Student: The target is the SAV-6107-like HEPN domain-containing protein from Nocardiaceae.

Target sequence: MFEVMTNPVTGPTSGNSGKRGDVRNPASRRGSVLLDRADALLAQSVGAGGPADRFHSAYLAALRGAGAVLAAEGPAAGSKRTRTRNAWVLMAGAAPEFANWADYFAGHSGTRAAIEAGMSRTLTDLEADEFFVEVGRFLQAVEDHIGRGAGLDLRAS

Starting minibinder: VKLTRIEKFLLAAVKSPESGRYPAGMTPERLKRLADITERYGELSEANEDEARSLIERIRDEEQ

Backbone model:
Amino acid sequence: MFEVMTNPVTGPTSGNSGKRGDVRNPASRRGSVLLDRADALLAQSVGAGGPADRFHSAYLAALRGAGAVLAAEGPAAGSKRTRTRNAWVLMAGAAPEFANWADYFAGHSGTRAAIEAGMSRTLTDLEADEFFVEVGRFLQAVEDHIGRGAGLDLRAS
Amino acid sequence: VKLTRIEKFLLAAVKSPESGRYPAGMTPERLKRLADITERYGELSEANEDEARSLIERIRDEEQ
Repeated sequence: MFEVMTNPVTGPTSGNSGKRGDVRNPASRRGSVLLDRADALLAQSVGAGGPADRFHSAYLAALRGAGAVLAAEGPAAGSKRTRTRNAWVLMAGAAPEFANWADYFAGHSGTRAAIEAGMSRTLTDLEADEFFVEVGRFLQAVEDHIGRGAGLDLRAS
Repeated sequence: VKLTRIEKFLLAAVKSPESGRYPAGMTPERLKRLADITERYGELSEANEDEARSLIERIRDEEQ
């Protein structure tokens, strides 16, 4: 077995920094960073005093999770940012396997709007806590999607 | 073998063995509700149902 020592032609260039560029999926890496931020927001929702504030903070965490999905889908998702700012519509379009999640969260848009308008909807502690748990499940699904480059669920069922 | 986000949260949300208190914003009633919802989630998430339930039971039954 022969190993030819490949000197980098020593010359004046001694700045061989080895493997500087990240050649893996930059979009998946960006998605992972955004998911970490979503986790921080979800954890922060626990400290909110009432069910409306807890729901709102968890909703923000879910929005970051949708952002993570969009980032993981790559430049096409980024270059199409002009049409709508509805995160759920964007997520469902970019990653159809998340369409059921998108529909679920979109169904809560009215509740969020009522809270922001100061209306005393009867958002119960149960509803807020149920939503919190669902966001945690969603973020788990986002992690699975990002960590596998969307390959894991291809064969689901 | 991996804890889900909710399971990690529940583990952190139990009464602190150091202080004897719940984290800010947590009450016994909320913790019970969250555990109940999480068990219901285990039924909805067949992939992790057994592991999630076992972990929740250990958290509730854990040493101080």

Tutor: All the structures and outcomes here are predictions, untested by experiment.

Student: The first variant is R33M with R40F, in the binder's second helix. Arg33 packs against target Asp125 and Leu126 and forms a salt bridge with Asp129, while Arg40 has no steady partner. Do these substitutions make a better binder?

Tutor: No, a worse one is predicted, with no reliable placement on the target. Methionine cannot pair with a carboxylate, which may be the cost, though R40F could contribute.

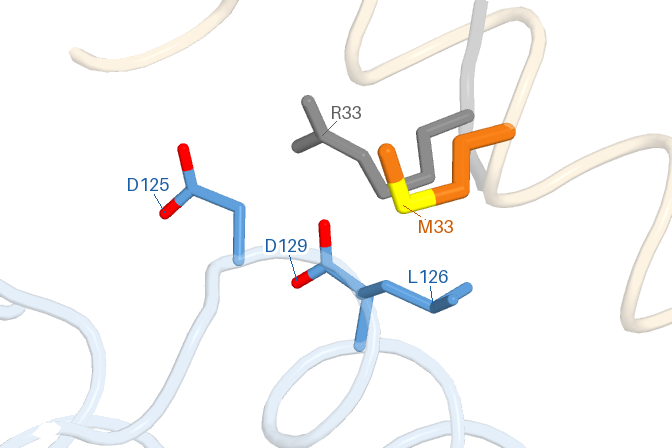
R33M beside target Asp125, Leu126 and Asp129, with the old side chain gray, the new one orange and target residues blue. In every panel, a dashed line is a polar contact in that particular model; only those that persist from model to model count as bonds in the text.

Student: How do R33K, R40K and Y41F affect binding strength? Binder Tyr41 lies against target Val133 and Arg137 and hydrogen-bonds to Glu134.

Tutor: Predicted strength falls, and the pose is uncertain. The charges survive, but lysine lacks arginine's broad hydrogen-bonding head and phenylalanine lacks the hydroxyl. Either loss might matter.

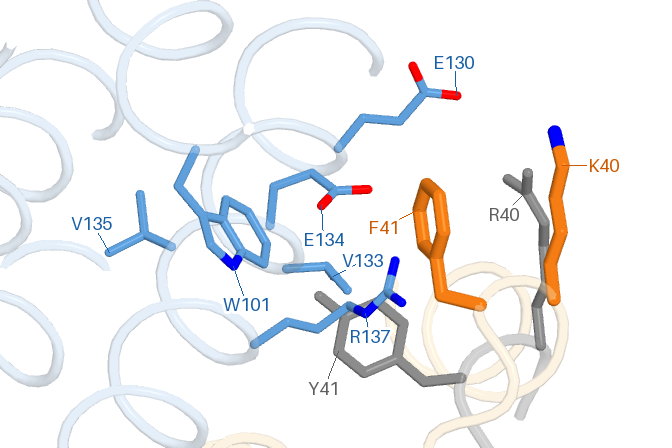
Y41F and R40K with target Glu130, Val133, Glu134 and Arg137.

Student: Is the I6A, L34I version better than the template, our best design so far? In the binder's first helix, Ile6 touches target Phe132, Val133 and Gly136; in its second, Leu34 touches Asp129 and Phe132.

Tutor: No, it is predicted to be poorer and finds no dependable pose. Shrinking one side chain and moving the other's branch point probably loosens the packing around target Phe132.

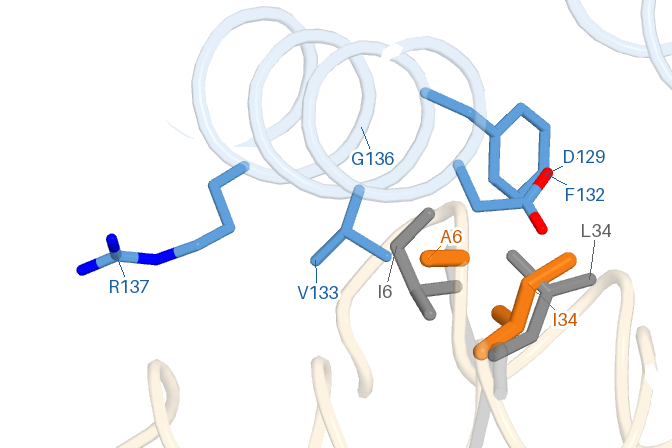
L34I and I6A with target Asp129, Phe132, Val133 and Gly136.

Student: Do T4R, I6L and Y41K improve the binder? Besides Ile6 and Tyr41, they replace Thr4, a loop residue grazing target Gln140.

Tutor: Yes, in the predictions, and this becomes the template. Arg4 packs against target Gln140, Leu6 against Val133 and Gly136, and Lys41 forms a salt bridge with Glu134, despite the like charge of nearby Arg137. Binder Arg5 trades a hydrogen bond to Gln140 for packing. The added charge plausibly suits this acidic surface, but no substitution can be credited alone.

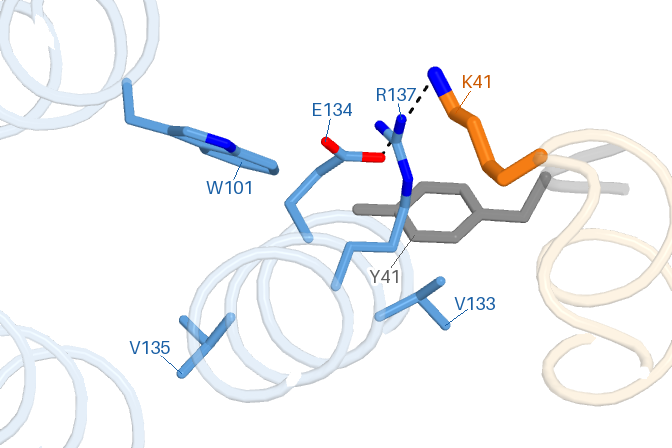
Y41K with target Val133, Glu134 and Arg137.

Student: What is the impact of L6E, A24Y and K41Y? They alter the new Leu6 and Lys41, plus Ala24, a loop residue brushing target Val46 and Gly47.

Tutor: Modelled binding weakens greatly, without a trustworthy pose. The starting design accommodates Tyr41, so I suspect the glutamate, a charge pressed against nonpolar target Val133, or the added bulk in the loop.

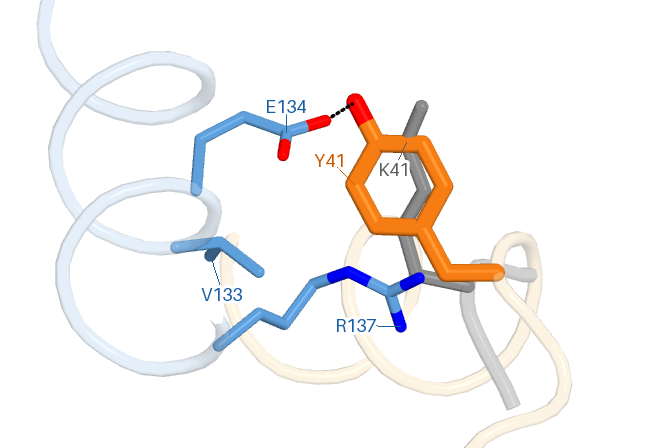
K41Y with target Val133, Glu134 and Arg137.

Student: Does the F9K, E39K version beat the template? Binder Phe9, in the first helix, rests on target Leu42, Ala43 and Phe132; binder Glu39 makes no lasting contact.

Tutor: No, it is computed to be poorer. Lys9 forms a salt bridge with target Asp39 and still touches Leu42, but leaves Ala43 and Phe132. Binder Lys39 finds no partner. The new charge pair may not repay the lost aromatic packing.

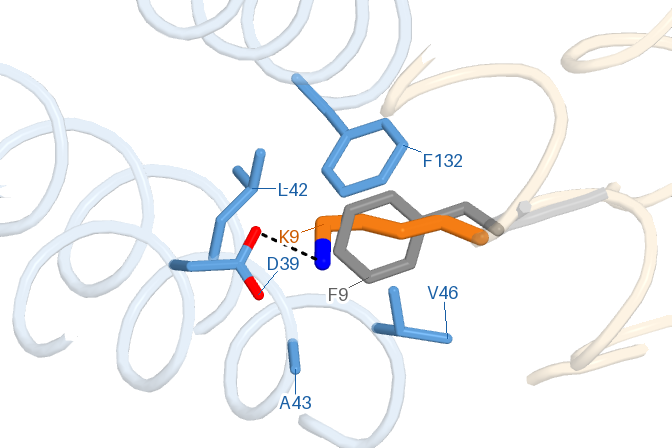
F9K with target Asp39, Leu42, Ala43 and Phe132.

Student: Do F9N and I37S make a better binder? Ile37, in the second helix, packs against target Asp129, Glu130 and Val133.

Tutor: No, the prediction is far worse, with no convincing pose. Both replace a hydrophobic side chain with a small polar one, likely leaving target Phe132 and Val133 poorly covered.

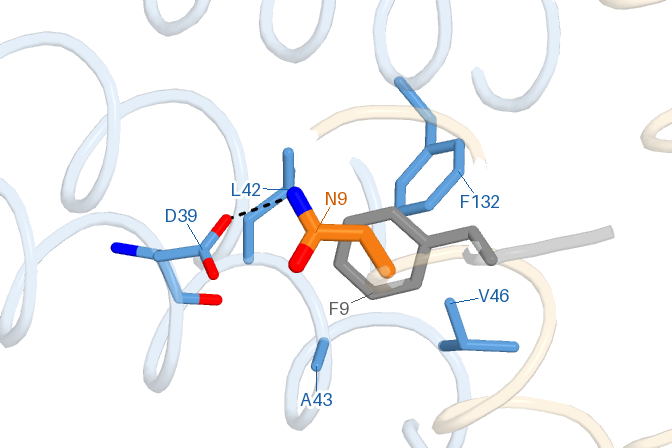
F9N with target Leu42, Ala43 and Phe132.

Student: How do R30E and E43L affect binding? Arg30, in the second helix, hydrogen-bonds to the backbone of target Val46, lies against Arg54 and forms a salt bridge with Asp129. Binder Glu43, in a loop, pairs with target Arg137.

Tutor: Expected strength drops sharply, and the placement is unreliable. Neither salt bridge can survive, and Glu30 would face the like charge of target Asp129, probably outweighing any attraction to Arg54.

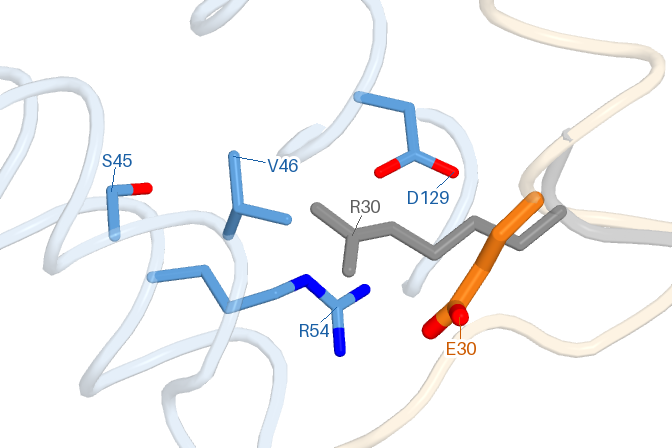
R30E overlaid on the template's pose, with target Val46, Arg54 and Asp129.

Student: Is the K15E, M26L version better? Lys15, in the first helix, has no steady partner, and loop residue Met26 just reaches target Val46.

Tutor: No, it is predicted to be poorer. Leu26 packs against target Val46, binder Pro23 gains contact with Gly47, and Glu15 stays free. These contacts do not explain the decline.

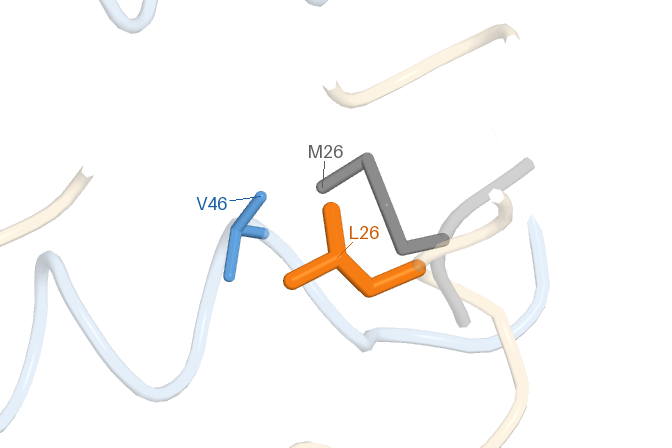
M26L beside target Val46.

Student: Do R5V, R40Y and K41W help? Arg5, in the first helix, forms salt bridges with target Asp39 and Glu143 and hydrogen-bonds to Leu139 and Gln140. Arg40 skims Glu130, and Lys41 pairs with Glu134.

Tutor: No, the computed result is far worse, with no credible pose. All three remove positive charge near target carboxylates, and losing Arg5's network seems especially costly.

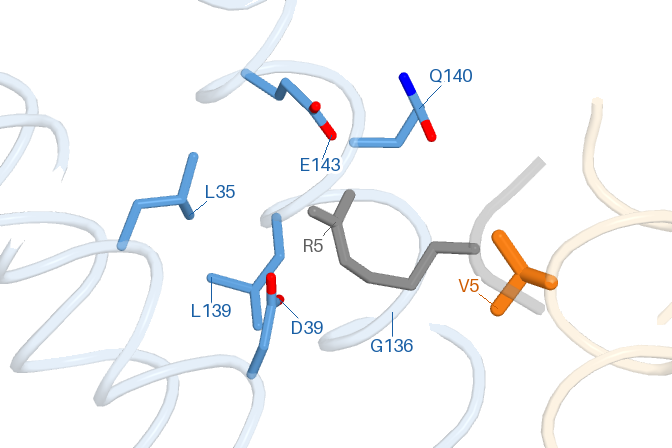
R5V with target Asp39, Leu139, Gln140 and Glu143.

Student: What do K2Q, R30K and L34A do to binding? Lys2, near the binder's N-terminus, grazes target Glu143, while Arg30 and Leu34 both meet Asp129.

Tutor: Predicted strength decreases greatly, and the pose is doubtful. Lysine may be unable to span target Val46 and Asp129 as arginine does, and alanine would leave a gap beside Phe132.

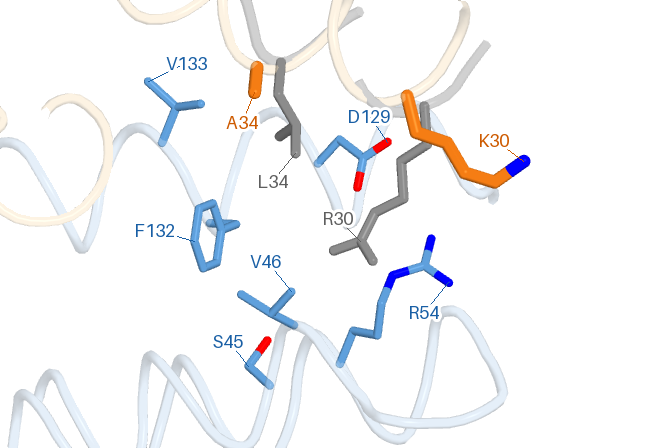
R30K and L34A overlaid on the template's pose, with target Val46, Asp129 and Phe132.

Student: Is the R4V, L6F version an improvement? Arg4 leans on target Gln140, and Leu6 on Val133 and Gly136.

Tutor: No, it is modelled as much poorer and cannot be placed with confidence. Glycine lets a side chain approach the target helix closely, and a rigid ring may not fit where leucine and isoleucine do. Losing Arg4 could also count.

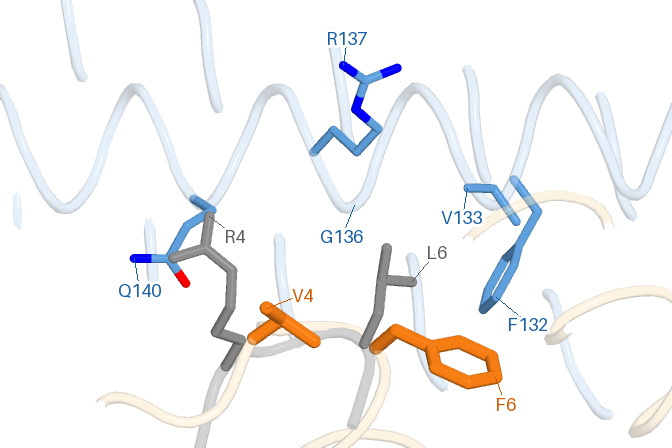
L6F and R4V with target Val133, Gly136 and Gln140.

Student: Do R4S, R30Q and T38F make a better binder? Along with those two interface arginines, they replace Thr38, in the second helix, which just brushes target Val133.

Tutor: No, a far worse one is predicted, lacking a clear pose. Glutamine can hydrogen-bond but cannot form a salt bridge with target Asp129. The shorter Ser4 or bulkier Phe38 may add to the loss.

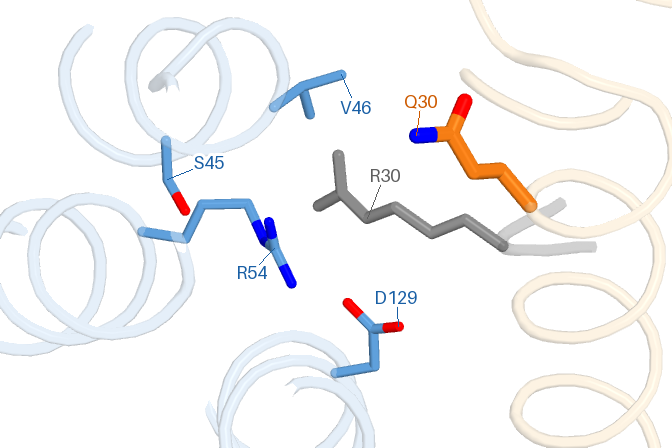
R30Q overlaid on the template's pose, with target Val46, Arg54 and Asp129.

Student: How do F9K, A13W and G25N affect binding? Phe9 covers target Leu42, Ala43 and Phe132. Ala13, a helical turn along, has no steady contact, and loop residue Gly25 grazes target Val46.

Tutor: Predicted strength increases, making this the template. Lys9 pairs with target Asp39, Trp13 packs against Ala43, Val46 and Phe132, and Asn25 hydrogen-bonds to the backbone of Gly47. Binder Lys2 and Arg5 gain salt bridges to target Glu143 and Asp36, respectively. F9K fares worse alongside E39K, so perhaps tryptophan here restores the hydrophobic cover that lysine gives up, though its effect is not isolated.

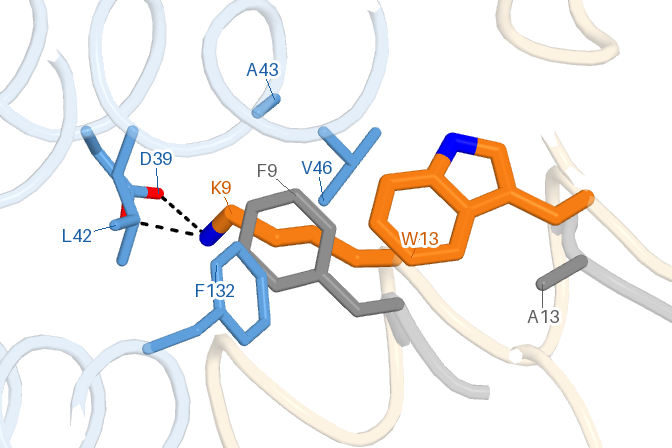
F9K and A13W with target Asp39, Ala43, Val46 and Phe132.

Student: Is the R5S, A24K, E43Y version better? Arg5 now pairs with target Asp36, Asp39 and Glu143, Ala24 brushes Val46 and Gly47, and binder Glu43 pairs with target Arg137.

Tutor: No, it is predicted to be much poorer, and the binder shifts. Ser5 only skims target Gln140, and Lys24 has no partner. Tyr43 packs against target Val133 and Arg137 and hydrogen-bonds to Glu134, but the binder's first helix loses contact with target Ala43 and Gly136. This suggests that Arg5 anchors that helix.

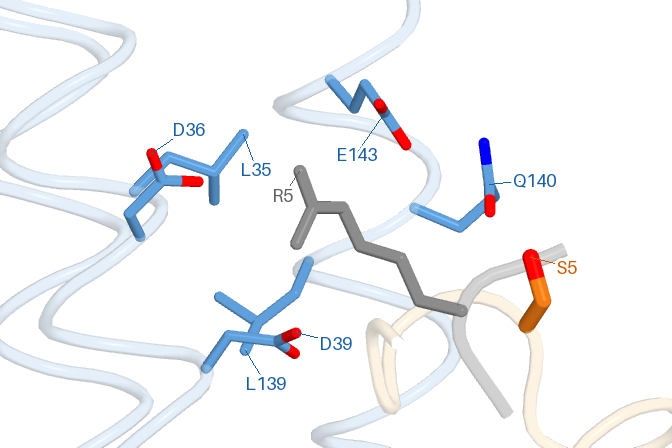
R5S with target Asp36, Asp39, Gln140 and Glu143.

Student: Do R5P, K9F and R33K improve things? Arg5 and Lys9 share target Asp39, while Arg33 touches Leu126 and pairs with Asp129.

Tutor: No, the modelled binder is far worse, with no secure pose. The salt bridges to target Asp39 cannot form, proline may distort the start of the helix, and the restored Phe9 might crowd Trp13.

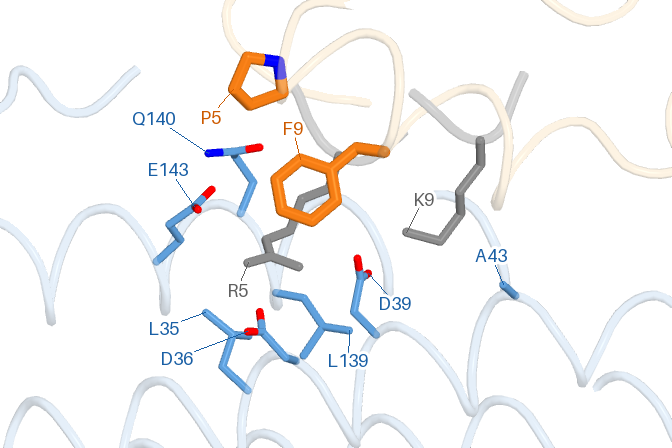
R5P and K9F overlaid on the template's pose, with target Asp36, Asp39, Ala43 and Glu143.

Student: What is the impact of S19N and K32E? Neither Ser19, in a loop, nor Lys32, in the second helix, touches the target steadily.

Tutor: Predicted strength increases greatly, and this becomes the template. Neither new residue makes a steady contact either, so the interface offers no explanation. They might stabilize the binder's own fold, but that is conjecture.

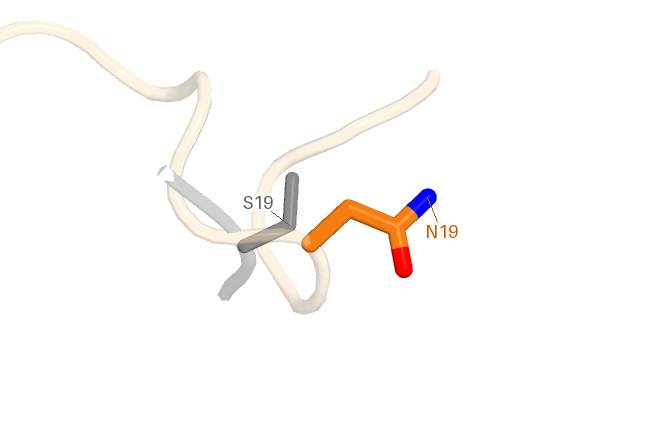
S19N, with no target residue near enough to draw.

Student: Is the K15E, D50A, L55R version better? Lys15 is off the interface, as are Asp50 and Leu55 in the third helix.

Tutor: No, they are predicted to be on par, so the template stays. The new side chains remain clear of the target, which may explain the tolerance, although binder Leu34 loses contact with target Phe132.

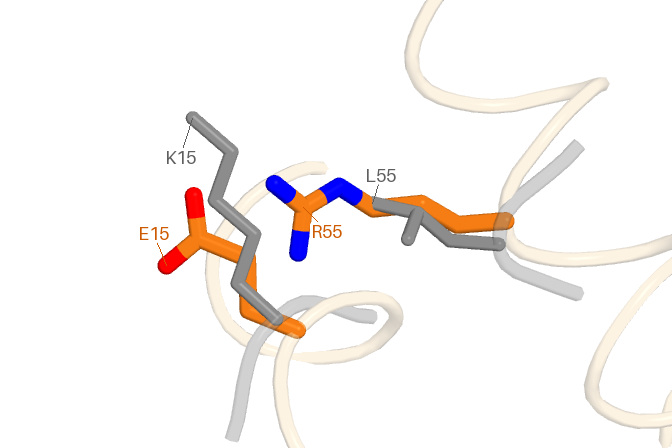
K15E and L55R, with no target residue close enough to show.

Student: Do S16A, P17M and E63Q make a better binder? Ser16 and Pro17 sit in a loop and Glu63 in the third helix, all without steady target contacts.

Tutor: No, a worse one is expected. The replacements also stay off the target, but binder Pro23 loses its packing against target Val46. Removing the rigid Pro17 may loosen the loop.

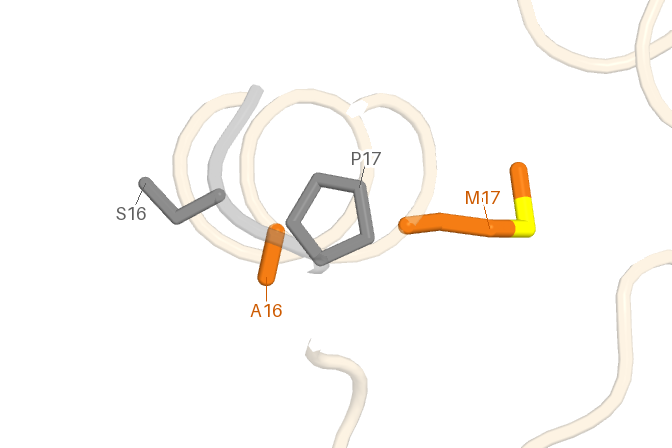
S16A and P17M, with no target residue drawn.

Student: Which design is best overall, and what does this target want?

Tutor: The best carries T4R, I6L, F9K, A13W, S19N, G25N, K32E and Y41K. It is predicted to be far better than the start, with a confidently modelled interface.

Final sequence: VKLRRLEKKLLAWVKSPENGRYPANMTPERLERLADITERKGELSEANEDEARSLIERIRDEEQ

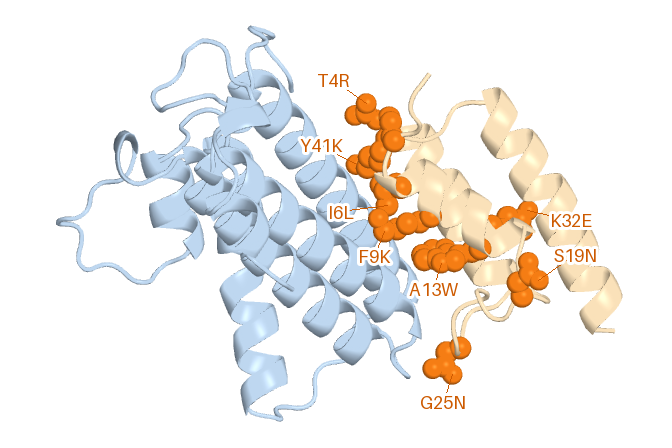
The final complex, with the target pale blue, the binder pale orange and the changed side chains as orange spheres.

Tutor: The predictions favor positive charges around a hydrophobic center. Binder Arg5 meets target Asp36, Asp39 and Glu143, with Lys9 joining it at Asp39 when Trp13 is present. Arg30 and Arg33 pair with target Asp129, and Lys41 with Glu134. In the center, aliphatic Leu6, Leu34 and Ile37 cover target Phe132 and Val133, while the large ring of Trp13 spans Ala43, Val46 and Phe132. At the edges, binder Arg4 meets target Gln140, Asn25 bonds to the Gly47 backbone, and Glu43 lies against Arg137. Asn19 and Glu32 are favored together without steady target contacts.

Because substitutions come in groups, each preference is an inference. Still, the predictions argue against replacing binder Arg5, Arg30 or Arg33, even with lysine at the latter two, against shrinking the central hydrophobic side chains, and against an acidic or aromatic residue at binder position 6.